# Shaping a nanobody against a HEAT repeat protein

The starting design is a nanobody that lays CDR3 and its neighbouring framework across the helices of a HEAT repeat domain-containing protein from Planctomycetota, while CDR2 reaches a nearby loop.

Target: MARRSFLLLLATFALLGGALSCRKPTSEVRAELVSGTPTQQARAAVRLAGRQDVESVPDLIRLLDDQDPAVRMYAIMALQDLTGRTYGYKFYASEQERAAAIQRWREALRRGEIPAAVRQEGV

Starting nanobody: QVQLQESGGGLVQAGGSLRLSCAASGSITPIEKVGWYRQAPGKQREFVAISRDDEEVSAGSVKGRFTISRDNAKNTVYLQMNSLEPEDTAVYYCNVIYNYDLYWGQGTQVTVSA

In silico complex, binder last:
């Protein structure tokens, strides 16, 4: 019967899929965004936007405060691709101007005005 | 599949000029988003200039002296650096976005002597 063959195919796919992947899983790209080198973080931001990974929005907002301007640049580009917003953030602006824009981002996230992967549970 | 090759660095006296090139290999068309960054020894990476869509922005420290240009037929972006100062001494990096991935060059050394 087709049910047993289908289950066997699923089992073999699960065992082989991770070993044969030429592309990093999204969970690994998210880890690079959080804890990678500046070069890895910038690349991860671009890749996650390309994967439409809205779950990364809170971590991308944190990277808007990074010391490395490349990290800040690609974080805001990724946020704009994922949300359609910048809230006036410019990665090359003064620290004071960047902080003000980051506060607008954080407030928008708190109000549920932007797509974020984090679900509110136990409200 | 896409490789970036930077060139045009070297030793130059203060007041001189250099033109850096960032050439992309592979089947990309056109280069629409590019960044130039630099890092001097013992310092954090510094933004130099970007070109994206219809916007070009330069860091205040290089404004009026450095200019981005493009040759889309060659998949190449240039950084023209004029009125060079010893403080411009650094490794210069380009990067480009293509197909939702970020490609970095290996860097080219610019050394400006007094």
């Amino acid at each position: 019967m087709a049910r047993r063959s289908f289950l066997l195919l699923l089992a073999t796919f699960a065992l082989l899929g991770g070993a044969l992947s030429c592309r990093k899983p999204t969970s690994e790209v998210r880890a690079e965004l959080v804890s990678g080198t500046p070069t890895q973080q910038a690349r991860a931001a671009v890749r996650l936007a390309g994967r439409q990974d809205v779950e990364s929005v809170p971590d991308l907002i944190r990277l808007l405060d990074d010391q490395d301007p490349a990290v800040r640049m690609y974080a805001i580009m990724a946020l704009q691709d994922l949300t359609g917003r910048t809230y006036g953030y410019k990665f090359y602006a003064s620290e004071q101007e960047r902080a003000a824009a980051i506060q607008r981002w954080r407030e928008a996230l708190r109000r549920g005005e932007i797509p974020a992967a984090v679900r509110q549970e136990g409200v | 599949q896409v490789q970036l090759q930077e060139s045009g660095g070297g030793l130059v006296q203060a007041g001189g000029s250099l033109r850096l090139s960032c050439a992309a290999s592979g089947s990309i068309t056109p280069i629409e988003k590019v960044g130039w960054y630099r890092q001097a020894p013992g310092k954090q990476r510094e933004f130099v200039a970007i070109s994206r869509d219809d916007e070009e922005v330069s860091a205040g420290s290089v404004k009026g002296r450095f200019t981005i240009s493009r040759d889309n037929a060659k998949n190449t972006v240039y950084l023209q650096m004029n009125s060079l100062e010893p403080e411009d001494t650094a490794v210069y990096y380009c990067n480009v976005i293509y197909n939702y991935d970020l490609y970095w060059g290996q860097g080219t050394q610019v050394t400006v002597s007094a």

All structures and outcomes here are computed predictions, unconfirmed by experiment. Numbering runs sequentially along each chain, not by an antibody scheme, and residues belong to the nanobody unless marked as the target's. Each candidate is built on and compared with the template, the best design so far.

## CDR2 and CDR3 on the target's loop and helices

What happens with V57->W and L102->I? V57 in CDR2 rests on target Y92, and L102 in CDR3 sits against target A42, R43 and Y74.

Predicted affinity falls sharply, and the nanobody cannot be placed reliably. Tryptophan may be too bulky, or isoleucine's branch near the backbone may fit poorly, but the effects cannot be separated.

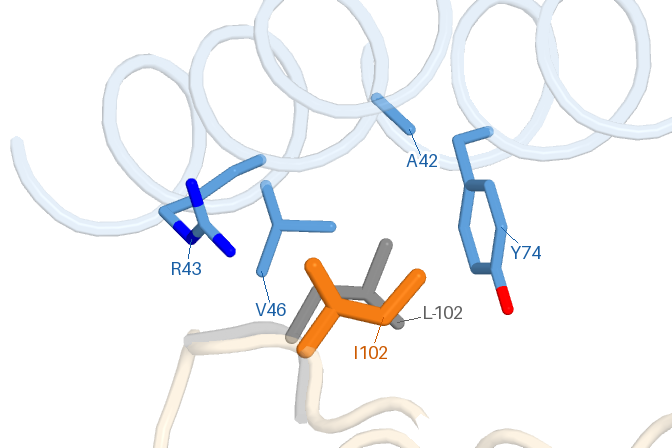
L102->I beside target A42, R43, V46 and Y74, with the old side chain gray, the new one orange and target residues blue. Here and below, any dashes link polar atoms that lie close in one sampled model; the discussion ignores those that don't recur across predictions.

What does V57->A do to the contact with target Y92?

The candidate scores about level with the template, which stays. Alanine still reaches target Y92, so a small side chain seems sufficient.

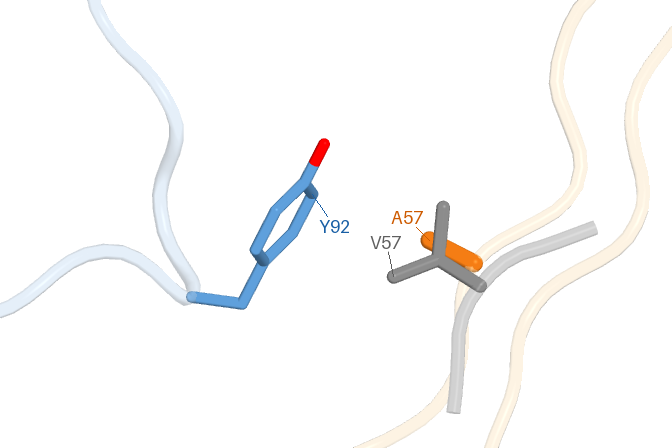
V57->A beside target Y92.

How do Y100->S and D101->E fare in CDR3? Y100 lies against target A49 and G50, while D101 forms salt bridges with target R43 and R47.

Predicted affinity holds steady, and neither swap is kept. Serine only grazes the target, E101 bridges to target R47, and R52 gains contact with target M77 and a salt bridge to target D81. These gains may offset the missing ring.

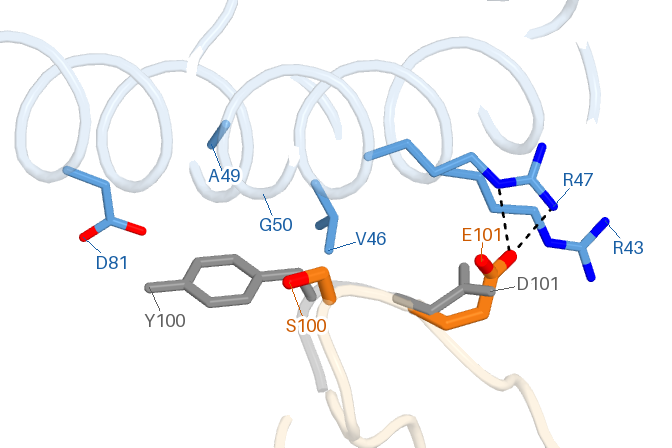
Y100->S and D101->E among target R43, R47, A49 and G50.

What about Y100->E with L102->V? These replace the ring on target A49 and G50 and the leucine on target A42, R43 and Y74.

This candidate is far less likely to bind, by the model, and has no dependable placement. Valine may underfill the leucine's site, though the added charge could also matter.

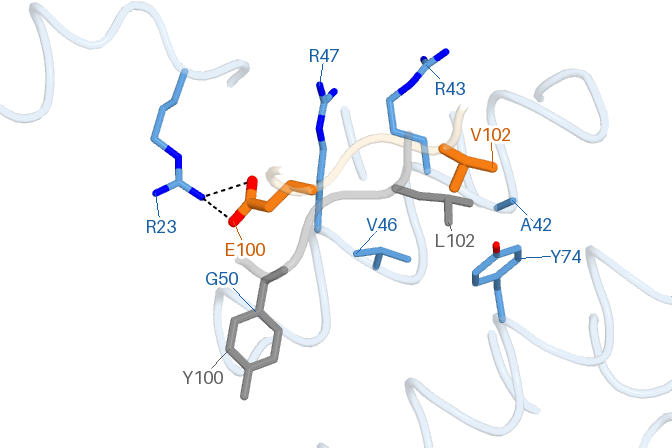
Y100->E and L102->V near target A42, R43, G50 and Y74.

What follows from I31->S, R52->N and V57->A? I31 in CDR1 has no lasting contact, R52 in CDR2 leans on target M73, and V57 meets target Y92.

Predicted affinity is essentially unchanged, so the starting design remains the template. Neither S31 nor N52 holds a contact, while A57 touches target F91 and Y92. The arginine's contact appears dispensable here.

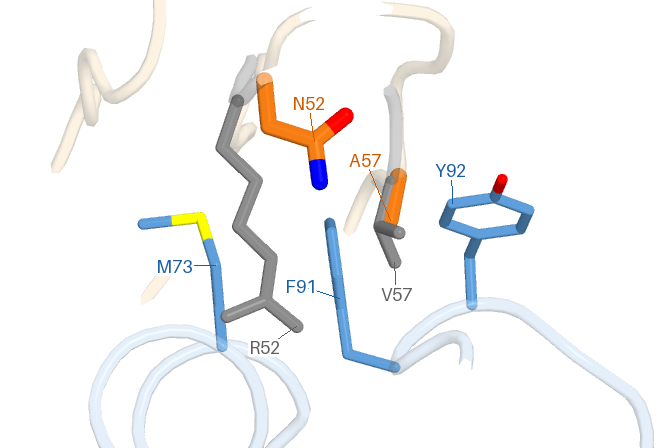
R52->N and V57->A near target M73, F91 and Y92, with the old binder overlaid on the new pose.

Where do I97->N and D101->E lead? I97 in CDR3 nestles among target V46, Y74 and M77, and D101 pairs with target R43 and R47.

Predicted affinity rises, and this becomes the template. N97 keeps only the contact with target Y74, while E101 bridges to both arginines. Glutamate's longer reach may improve the charge pairing, but neither swap is tested alone.

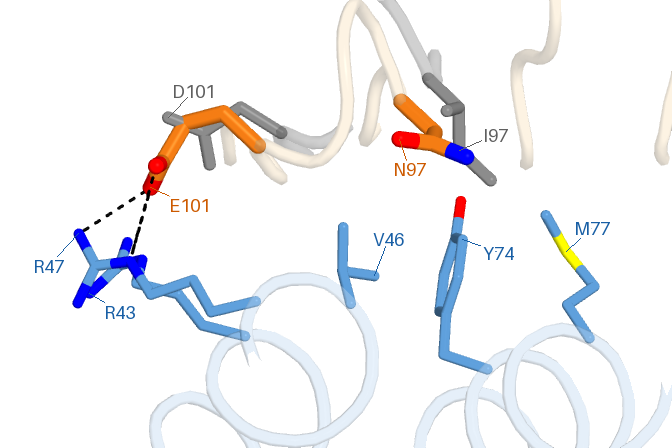
I97->N and D101->E among target R43, V46, R47, Y74 and M77.

## The CDR2 rim and the CDR3 patch

How does this template respond to R52->N and E55->Y? R52 now just brushes target M77, and E55 skims target Y92.

The candidate scores far below the template and is dropped. Neither new residue makes steady contact, and framework R45 stops leaning on target D68, although N97 gains target V46. Such distant changes suggest a shift in how the nanobody sits.

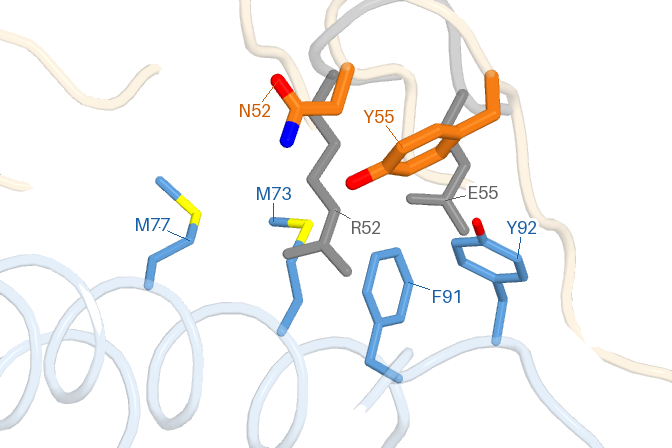
R52->N and E55->Y near target M73, M77, F91 and Y92, with the old binder overlaid on the new pose.

What comes of E101->L, at the residue bridging to target R43 and R47?

Predicted affinity decreases steeply, so E101 stays. Leucine forms no salt bridges and only brushes target V46 and R47. This lone swap points to a need for negative charge beside the arginines.

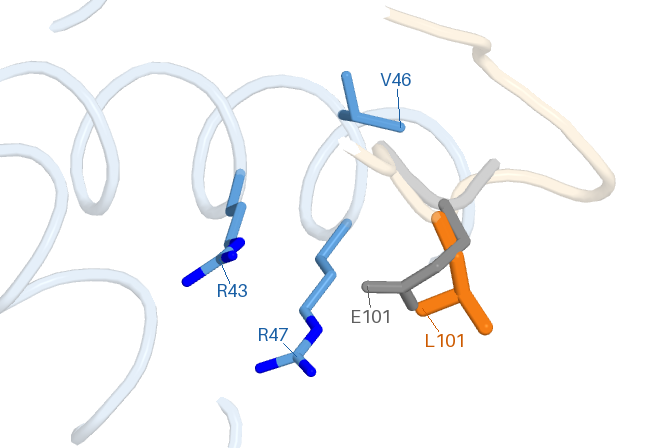
E101->L beside target R43, V46 and R47.

What does E55->Y do alone, where glutamate skims target Y92?

The candidate scores below the template and is set aside. Tyrosine also makes only glancing contact there, and N97 again gains target V46. The contacts do not explain the decline.

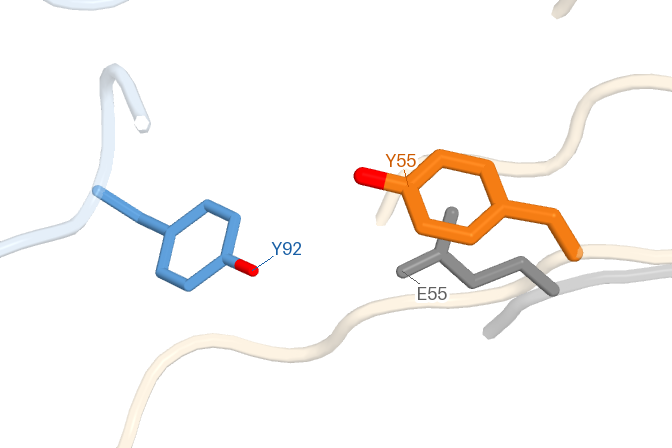
E55->Y beside target Y92.

And N97->V, where asparagine rests on target Y74?

Predicted affinity increases, and V97 joins the template. Valine keeps target Y74 and adds target V46, probably because a nonpolar side chain suits this greasy patch better than an amide.

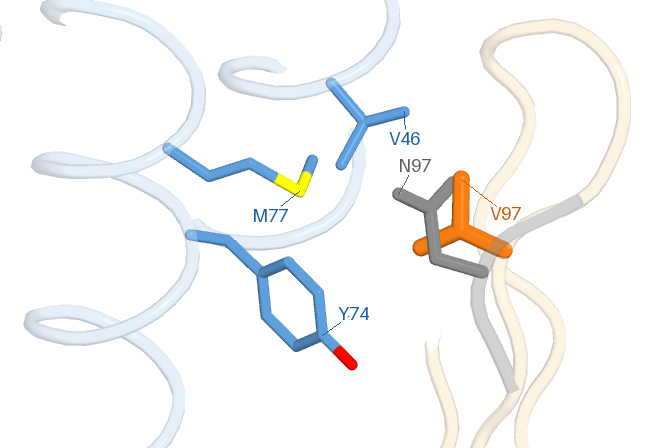
N97->V among target V46, Y74 and M77.

Does R52->N matter by itself, now that the arginine lightly touches target Q80?

Predicted affinity hardly moves, and R52 is retained. Asparagine finds no stable partner, while Y100 gains contact with target D81. Position 52 again seems to contribute little.

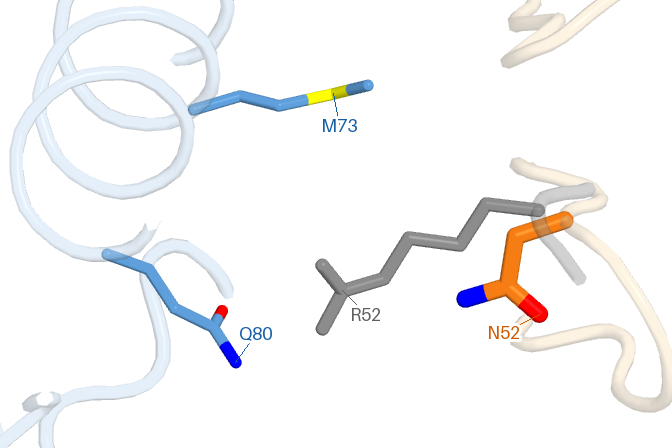
R52->N near target M73 and Q80.

## Across the three CDRs

What is the effect of K33->Y, Y100->N and E101->Q? K33 in CDR1 lies on target M77, Y100 covers target A49 and G50, and E101 pairs with target R47.

By the model, this candidate is much less likely to bind, and the template stands. Y33 keeps target M77 and N100 keeps target G50, but Q101 loses the salt bridge. CDR2 gains contacts while the framework loses some, including the bridge from R45 to target D68. The missing charge at 101 is a plausible cause, as with leucine, though the other swaps may contribute.

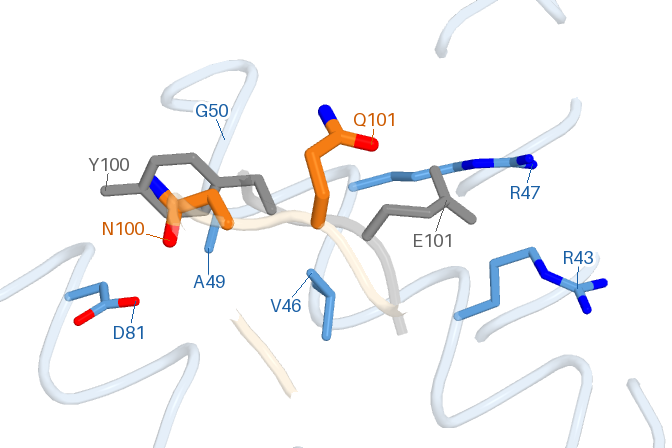
Y100->N and E101->Q among target R43, V46, R47, A49 and G50.

How about E32->N, K33->P and E55->Y? E32 has no regular partner, K33 lies on target M77, and E55 grazes target Y92.

The candidate scores above the template, and all three swaps carry forward. N32 remains unengaged, P33 meets target M73 and M77, and Y55 now settles on target Y92. Framework Y37 trades target P69 and A70 for target T39, and Q44 loses its hydrogen bond to target Q67. Proline's rigid, nonpolar ring may suit the methionines, but no single swap can be credited.

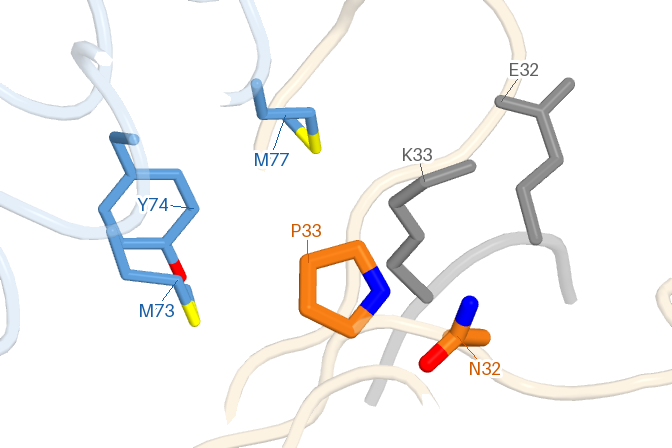
E32->N and K33->P near target M73, Y74 and M77.

What changes when Y55->M replaces the ring resting on target Y92?

The two designs score about alike, and Y55 stays. Methionine makes the same contact, suggesting that it does not require an aromatic ring.

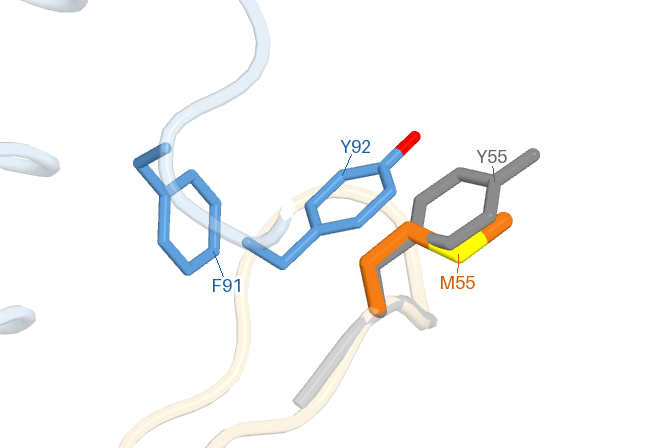
Y55->M beside target F91 and Y92.

What do Y100->L and L102->F bring? Y100 now covers target A49 and G50 and hydrogen bonds to target D81 and R119. L102 still sits against target A42, R43 and Y74.

Predicted affinity falls a long way, and both swaps are discarded. L100 retains only target G50. F102 adds target V46, yet Y37 and R45 lose target T39. The larger ring may push the framework aside, although the swap at 100 could share the blame.

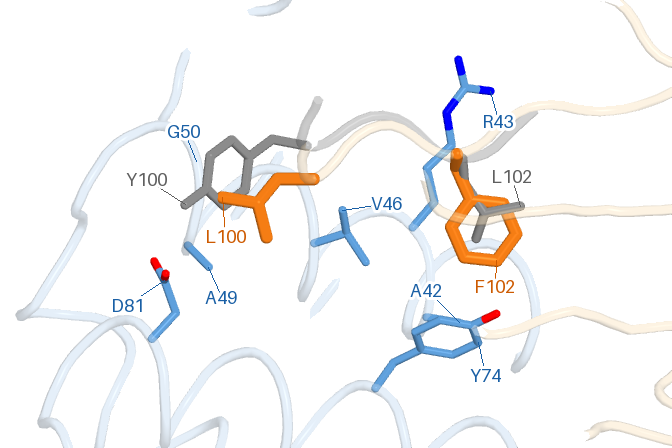
Y100->L and L102->F among target A42, R43, V46, G50, Y74 and D81.

What if Y55->E and Y100->D put acids in place of tyrosines? Y55 rests on target Y92, and Y100 reaches target A49, G50, D81 and R119.

Predicted affinity stays about the same, as does the template. E55 has no steady contact, D100 keeps only target G50, and Y37 returns to target P69 and A70. The altered framework contacts may compensate, and neither tyrosine appears essential.

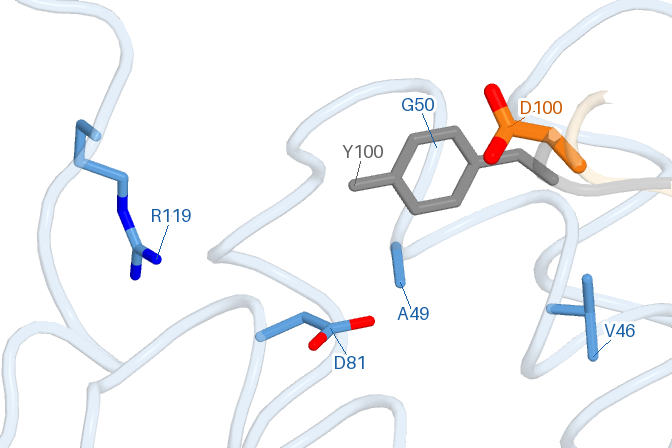
Y100->D near target V46, A49, G50, D81 and R119.

## The whole interface

The best design carries E32->N, K33->P, E55->Y, I97->V (by way of asparagine) and D101->E. Its predicted affinity is far above the starting design's, and its interface is modelled with confidence.

Final nanobody: QVQLQESGGGLVQAGGSLRLSCAASGSITPINPVGWYRQAPGKQREFVAISRDDYEVSAGSVKGRFTISRDNAKNTVYLQMNSLEPEDTAVYYCNVVYNYELYWGQGTQVTVSA

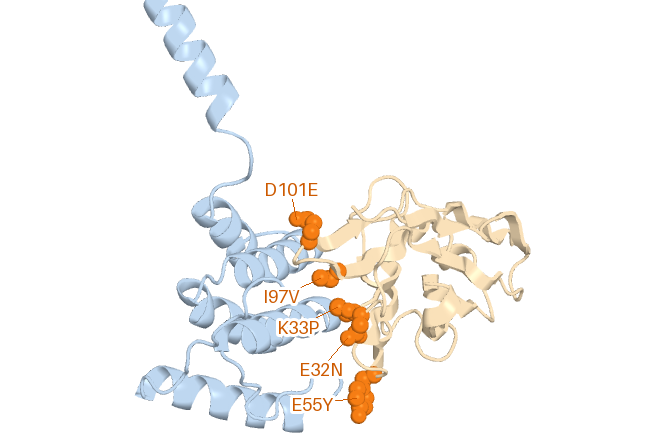
The final complex, with the target pale blue, the nanobody pale orange and side chains that differ from the start as orange spheres.

The predictions most clearly favor an acid at 101, facing target R43 and R47, and nonpolar valine over asparagine at 97, against target V46 and Y74. They also favor keeping leucine at 102. Proline at 33 fits against target M73 and M77, though it is tested only alongside N32 and Y55. Y37, R45, F47, I50, N95 and W104 supply further contacts but are never varied.

Positions 52, 55, 57 and 100 allow more freedom, depending on their surroundings: Y55 lowers predicted affinity as a lone swap, yet belongs to the best design. The predictions argue against removing the charge at 101. With less certainty, since these swaps never come alone, they also disfavor tryptophan at 57 and isoleucine, valine or phenylalanine at 102.